# Substitutions in a minibinder against a RelE/ParE family toxin

The target, a type II toxin-antitoxin system RelE/ParE family toxin from Longimicrobium sp.: MSKPQLLHFVLLRSFDASAEGLLDDDDLATLQGILNADPRAGRVITGTGGLRKLRVAASGRGKRGGGRVVYLYVEVRSRVFLMAVFPKSEVPDLTPAEYRKLTKLVERLKMEE

The starting minibinder, 65 residues long: MEIDWSEEARRLARKYGVKLRLKSFRSRSGEEIYMASFYEKGKRYIGFADNPKDMFLAIASVLEQ

In silico complex, binder last:
Amino acid sequence: MSKPQLLHFVLLRSFDASAEGLLDDDDLATLQGILNADPRAGRVITGTGGLRKLRVAASGRGKRGGGRVVYLYVEVRSRVFLMAVFPKSEVPDLTPAEYRKLTKLVERLKMEE
Amino acid sequence: MEIDWSEEARRLARKYGVKLRLKSFRSRSGEEIYMASFYEKGKRYIGFADNPKDMFLAIASVLEQ
């Protein structure tokens, strides 16, 4: 049996902006390992065209100690699009407007793939 | 035979006209992690591996699609 196919991680500008000061490269490598083992580890967000969210913990580096990553897994291309991350806090979720923006982006990403 | 997988990755990046960024770091669990990345059309493509060959294979797979 050949090696398992590696997932291709694509970081959108929205992810890079939200991850600044929250996740470092070690946290990203850990996230990659989790998703390579199971790209469906995150819970599907209904009505978004396949967005998933997954809790991640930053190992003693961040002020908040992790957050929730929003991503899209496109199986046919072995790609994970990292869309956004929010800190572990009482802020519960993205707003409906934020979800609408990401949903439109999901459709564009799927057509480009 | 000793292959310089970083140089192979750079060669492949030149072939496809992308500026490749390579680095390595030691993870909090003590493992050496290799990273390759490049930008294309406003997106950052990133791959991590625990050895240079797998880093090369990951980025090559993206570039050759």
């Amino acid at each position: 049996m050949s090696k398992p196919q590696l997932l291709h991680f694509v970081l959108l500008r929205s992810f890079d902006a939200s991850a600044e000061g929250l996740l470092d490269d070690d946290d990203l490598a850990t996230l990659q390992g989790i998703l390579n083992a199971d790209p469906r580890a995150g819970r599907v967000i209904t009505g978004t065209g396949g967005l998933r969210k997954l809790r991640v913990a930053a190992s003693g580096r961040g002020k908040r100690g992790g957050g929730r990553v929003v991503y899209l897994y496109v199986e046919v291309r072995s790609r994970v699009f990292l869309m956004a991350v929010f800190p572990k806090s009482e802020v519960p979720d993205l707003t409906p407007a934020e979800y609408r923006k990401l949903t439109k982006l999901v459709e564009r990403l799927k057509m480009e793939e | 035979m000793e292959i310089d997988w970083s140089e192979e990755a750079r060669r492949l990046a030149r072939k496809y006209g992308v500026k490749l960024r390579l680095k390595s770091f030691r993870s909090r669990s003590g493992e050496e992690i290799y990273m390759a990345s490049f930008y294309e059309k406003g997106k950052r493509y990133i791959g991590f591996a625990d050895n240079p060959k797998d880093m090369f294979l990951a980025i090559a797979s993206v570039l050759e699609q």

The target site includes a strand running from H8 to L11, an acidic stretch from D24 to D27, and the charged side chains D16, R79 and E112. Binder strand 3 pairs with that target strand, strand 1 and the following loop face the acidic stretch, and helix 2 lies by target H8.

All structures here are predicted, and the binding outcomes are computed from their interfaces, not measured. Each mutant is compared with the template, the best design so far.

## F48S + A58K

Q: What follows from shrinking a strand 3 residue and lengthening one in helix 2?

A: Predicted affinity increases with F48S + A58K, and this mutant becomes the template. Binder F48 rests against target L28, A29 and Q32; serine gives up that packing but still hydrogen-bonds to Q32. Binder K58 lies against target L6, which alanine only grazes. Either substitution could supply the gain.

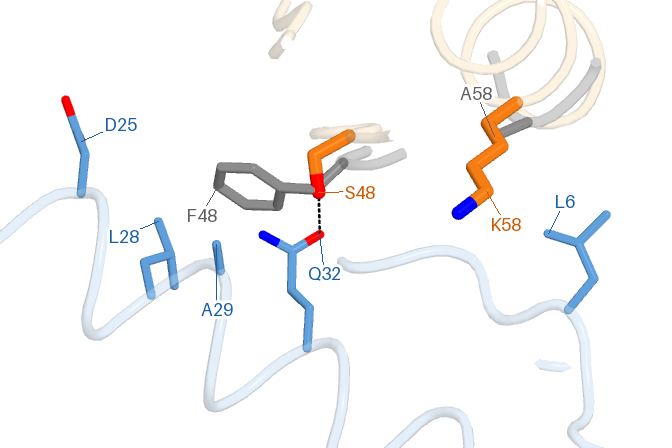
F48S + A58K, with old side chains gray, new ones orange, and target L6, D25, L28, A29 and Q32 blue. These views use one predicted model apiece and draw its polar contacts as dashes; some don't hold up in repeat predictions, and the text doesn't count them.

## F25N + I46Q + S61N

Q: How do amide side chains fare across the interface?

A: F25N + I46Q + S61N sharply decreases predicted affinity, leaving no reliable model of the complex. In the template, F25 covers target D25 and D26, I46 nestles among target F9, L11, L28 and Q32, and S61 hydrogen-bonds to target H8. Putting glutamine in largely nonpolar surroundings is one plausible cost.

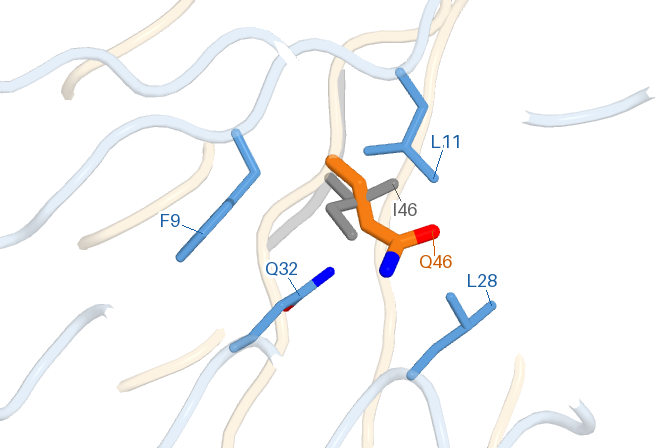
I46Q with target F9, L11, L28 and Q32.

## Y45W + I59L

Q: What does a larger ring on strand 3 do alongside a leucine in helix 2?

A: Predicted affinity is about the same with Y45W + I59L, so the template stays. The ring trades target V10 for H8, while binder position 59 makes no lasting contact. Elsewhere, binder K43 reaches target L109 and the binder's S48 backbone bonds to target Q32, without net benefit.

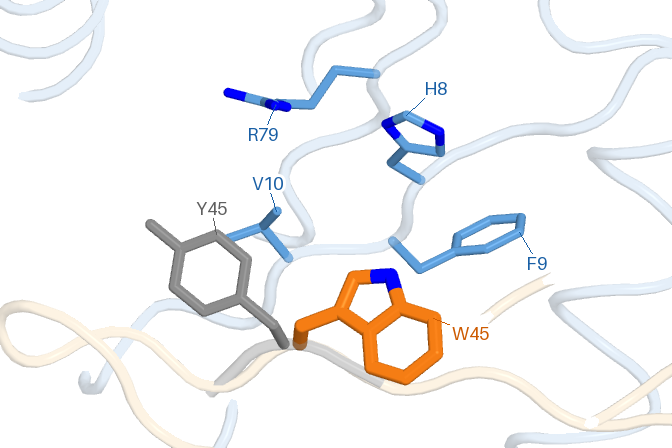
Y45W with target H8, F9, V10 and R79.

## K43R + L57E

Q: Does it matter if a strand 3 lysine becomes arginine and helix 2 gains an acid?

A: K43R + L57E leaves predicted affinity essentially unchanged and is not kept. Like lysine, arginine lays its hydrocarbon stem on target V10 and L12 and forms a salt bridge with E112. Neither residue at binder position 57 engages the target consistently.

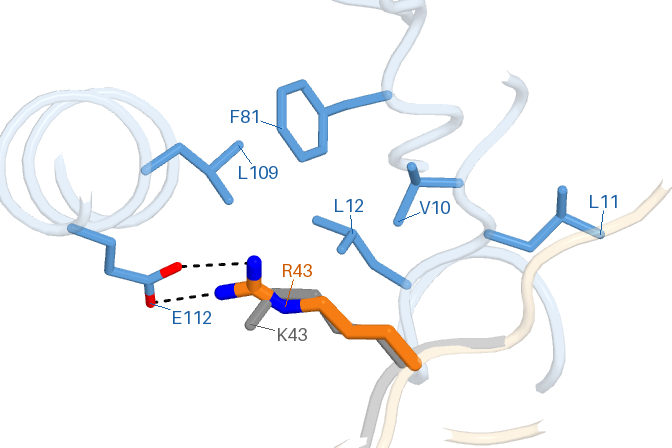
K43R with target V10, L12 and E112.

## I33F + K43L

Q: What happens with more hydrophobic surface on strands 2 and 3?

A: Predicted affinity decreases with I33F + K43L. Binder F33 makes fuller contact with target A29, and binder L43 still touches target V10 and L12. Leucine cannot pair with target E112, however, and that loss may outweigh the added packing.

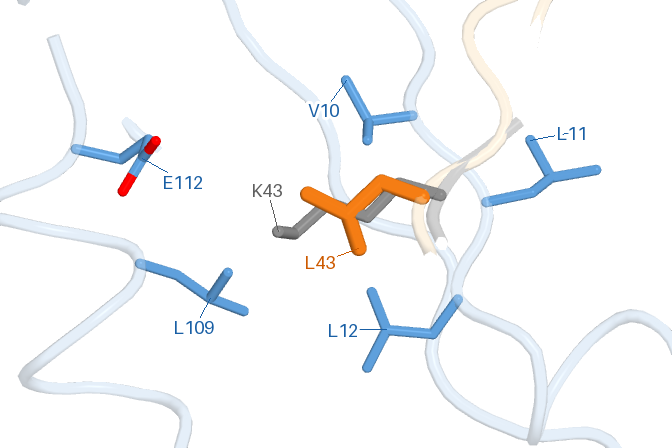
K43L with target V10, L12 and E112.

## F25Y + R28I + V62M

Q: How does the interface respond to changes in strand 1, its adjoining loop and helix 2?

A: With F25Y + R28I + V62M, predicted affinity decreases steeply, and the binder cannot be placed with confidence. Template R28 forms salt bridges with target D24, D26 and D27 and a hydrogen bond with S59. An isoleucine side chain can do neither, making it a likely cause, though the other substitutions may disturb packing at target D25, D26 and H8.

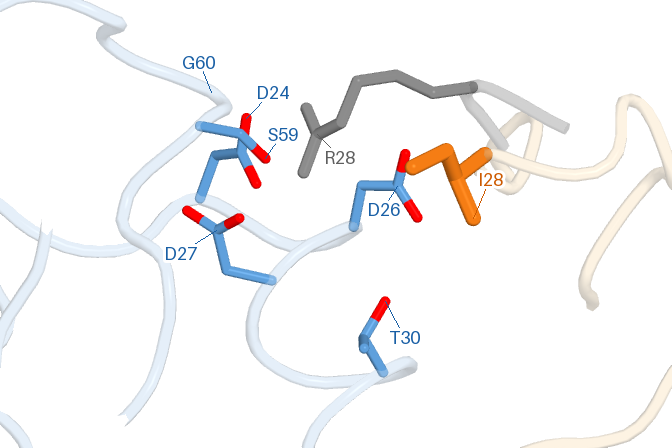
R28I, laid onto the template's pose, with target D24, D26, D27 and S59.

## K58R + V62K

Q: What is the effect of more positive charge on helix 2?

A: K58R + V62K brings a large decrease in predicted affinity. Binder R58 preserves the contact with target L6. At binder position 62, valine's packing against target H8 gives way to a lysine near target R79, suggesting repulsion between like charges.

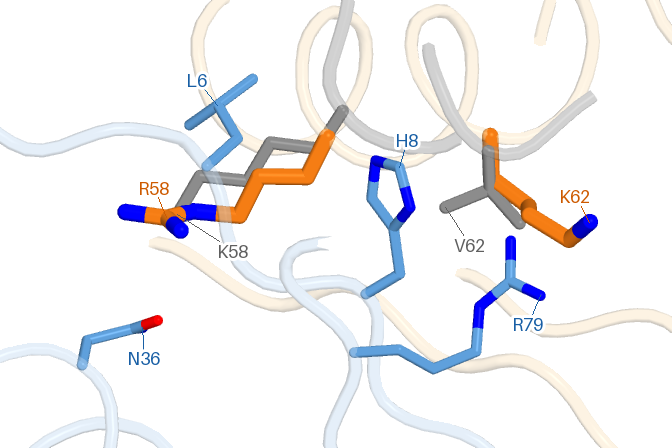
K58R + V62K with target L6, H8, N36 and R79.

## F25Y + R44K + Q65R

Q: What comes of a hydroxyl on strand 1, a lysine on strand 3 and a terminal arginine?

A: Predicted affinity decreases greatly with F25Y + R44K + Q65R. Tyrosine adds a hydrogen bond to the target D25 backbone. Binder K44 keeps the backbone pairing with target L11 but loses the salt bridge to D16. Binder R65 gives up target H8 and sits near positively charged R79. The lost bridge and the repulsion probably both contribute.

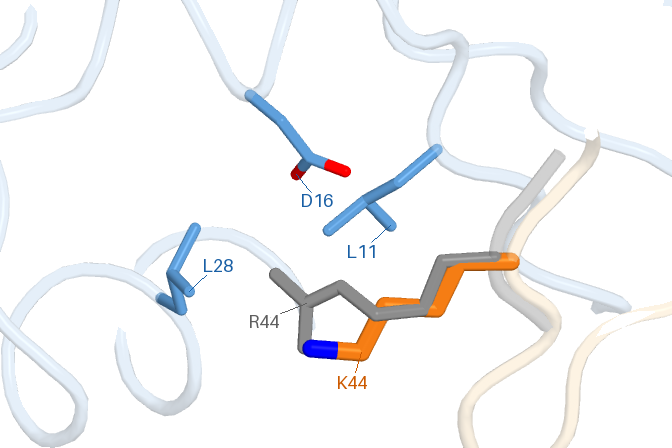
R44K with target L11, D16 and L28.

## R28H + S61T

Q: How do histidine in the loop and threonine in helix 2 compare with the template?

A: R28H + S61T decreases predicted affinity. Binder H28 still touches target D26 and S59, but this shorter, mostly neutral side chain loses arginine's salt bridges. Binder T61 exchanges a hydrogen bond to target H8 for contact with L6. Packing seems a poor replacement for these polar interactions.

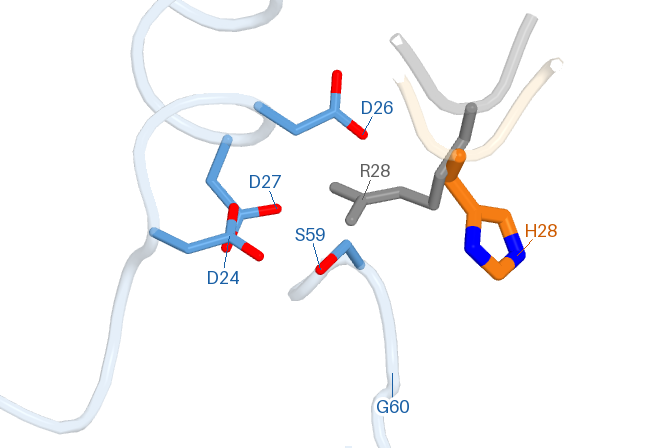
R28H with target D24, D26, D27 and S59.

## K23M + K58F

Q: What if two interface lysines become nonpolar?

A: A decrease in predicted affinity follows K23M + K58F. Methionine stays against target D25 without the salt bridge, and phenylalanine contacts target H8 instead of L6. Binder K43 also leaves target L12 and approaches the like charge of R79. New packing by binder M35 and Y45 apparently does not compensate.

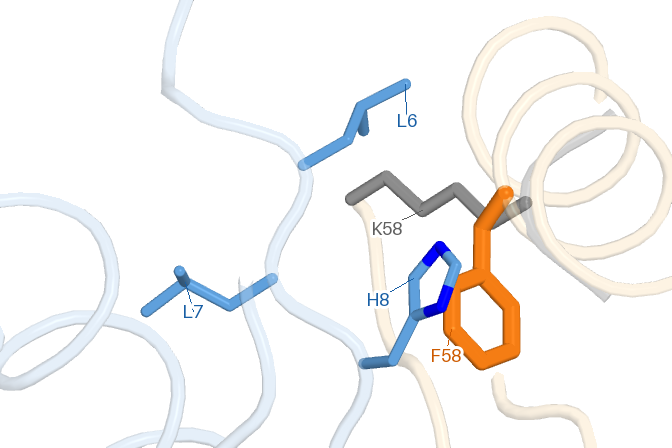
K58F with target L6, L7 and H8.

## F25W + K43R

Q: How does tryptophan on strand 1 combine with arginine on strand 3?

A: F25W + K43R increases predicted affinity, and both substitutions enter the template. Tryptophan keeps the ring contact with target D25 and D26 and adds a hydrogen bond to D26, which its ring NH is suited to make. Binder R43 repeats lysine's contacts. Since K43R + L57E changes little, tryptophan is the likelier source, although it is not tested alone.

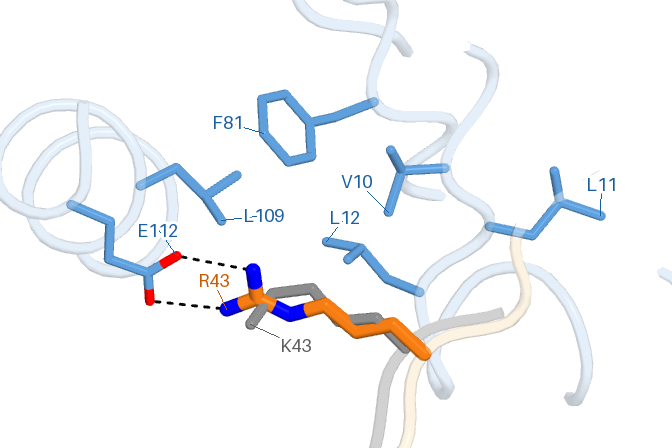
K43R with target V10, L12, L109 and E112.

## K23R + S27D

Q: What do an arginine and an aspartate on strand 1 change?

A: Predicted affinity decreases with K23R + S27D. Binder R23 retains the salt bridge to target D25 but loses the packing. Binder D27, like serine, only brushes target D26, and binder R28 loses its backbone hydrogen bond to that residue. An acid beside the target's acidic stretch may unsettle the loop.

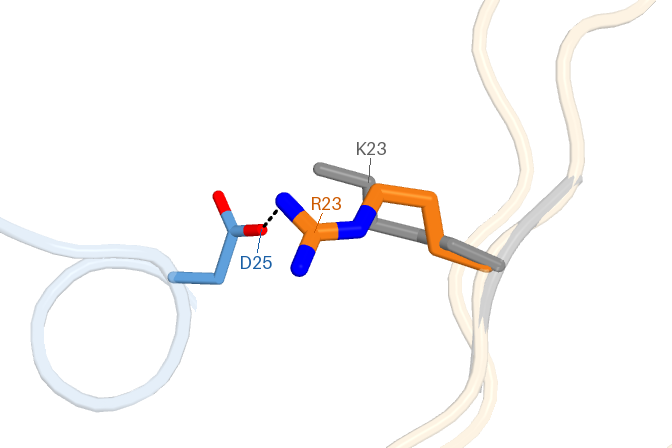
K23R with target D25.

## R21E + E31R + V62D

Q: What results from reversing two charges in the sheet and adding aspartate to helix 2?

A: Predicted affinity increases with R21E + E31R + V62D, giving a new template. Binder D62 hydrogen-bonds to target H8, where valine simply packs, and its charge may suit the region near target R79 better than lysine's does. Binder positions 21 and 31 have no persistent target contacts, though longer-range charge effects are possible.

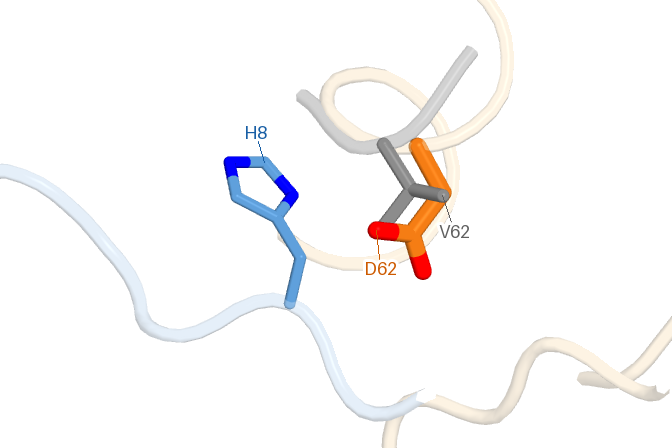
V62D with target H8.

## I46V + A60K

Q: How does trimming a strand 3 side chain work out alongside a new helix 2 lysine?

A: I46V + A60K increases predicted affinity, and both are carried forward. Valine maintains the backbone pairing with target F9 and the contact with L11, while packing against Q32 gives way to a backbone hydrogen bond. Binder M35 now reaches target L28, perhaps reflecting a closer fit. Binder position 60 has no stable target partner, but an indirect contribution cannot be excluded.

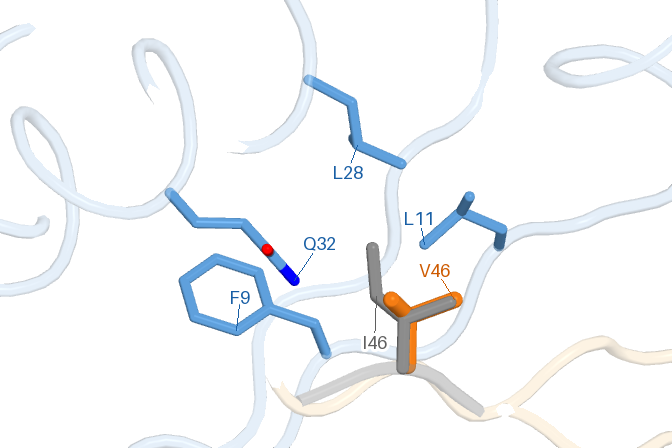
I46V with target F9, L11, L28 and Q32.

## Y39R + Y45W

Q: What happens when two tyrosines in the sheet are replaced?

A: Predicted affinity holds roughly steady with Y39R + Y45W, and the template is retained. Binder R39 forms a salt bridge with target D16, which tyrosine hardly reaches. Binder W45 extends the contact from target V10 to H8 and R79 as well. These contacts do not explain the lack of gain.

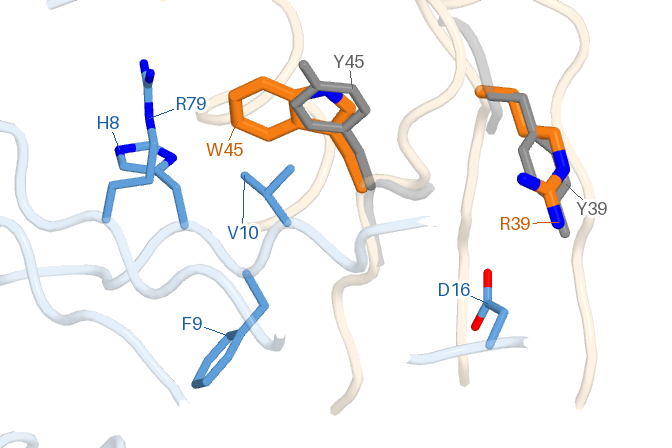
Y39R + Y45W with target H8, V10, D16 and R79.

## R43Y + D62Q

Q: How do neutral polar residues perform at two charged positions?

A: R43Y + D62Q decreases predicted affinity. Tyrosine covers target V10, L12 and L109 but forfeits the E112 salt bridge, as leucine does. Glutamine rests on target H8 and hydrogen-bonds to the F9 backbone instead, while binder V46 loses its bond to target Q32. Removing either charge could be responsible.

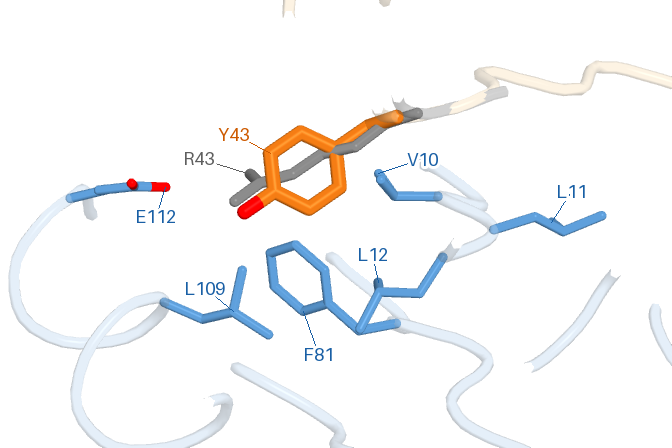
R43Y with target V10, L12, L109 and E112.

## L20V + K41D

Q: Do a smaller side chain and a charge reversal in the loops make a difference?

A: Predicted affinity is about unchanged with L20V + K41D, and neither is adopted. Both positions lack sustained target contact before and after, which probably explains the tolerance.

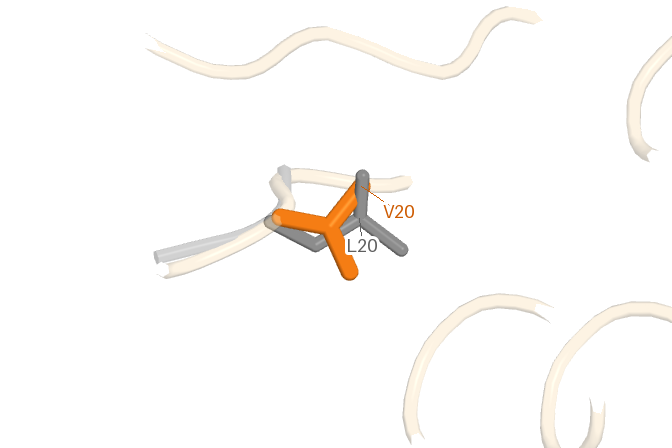
L20V, with no target residue close enough to be drawn.

## The final design: R21E + F25W + E31R + K43R + I46V + F48S + A58K + A60K + V62D

The best design is the template established by I46V + A60K. Its interface is confidently modelled, and its predicted affinity is far higher than that of the starting design.

Final sequence: MEIDWSEEARRLARKYGVKLELKSWRSRSGREIYMASFYEKGRRYVGSADNPKDMFLKIKSDLEQ

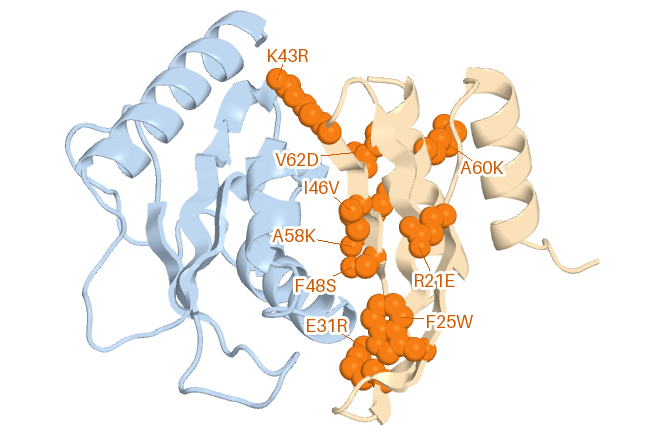
The final complex, with the target pale blue, the binder pale orange and side chains that differ from the start as orange spheres.

## What this target wants from a binder

At the target's acidic stretch, the predictions favor positive charge and an aromatic hydrogen-bond donor: binder K23 at target D25, binder R28 among target D24, D26 and D27, and binder W25 over target D25 and D26.

Along strand 3, they favor backbone pairing of binder R44 and V46 with target L11 and F9, and an aromatic residue at position 45. Binder position 43 suits a long, positive side chain that spans target V10 and L12 to reach E112, while arginine at 44 reaches target D16. A small hydrophobic residue at 46 and serine at 48 fit beside target Q32.

Around helix 2, the favored arrangement places binder K58 against target L6, with binder S61, D62 and Q65 hydrogen-bonding to target H8.

The predictions argue against positive charge at binder positions 62 and 65 near target R79, neutral replacements at 23, 28 or 43, an acid at 27, and a polar residue at 46. Because every mutant combines substitutions, these preferences for individual positions remain inferences.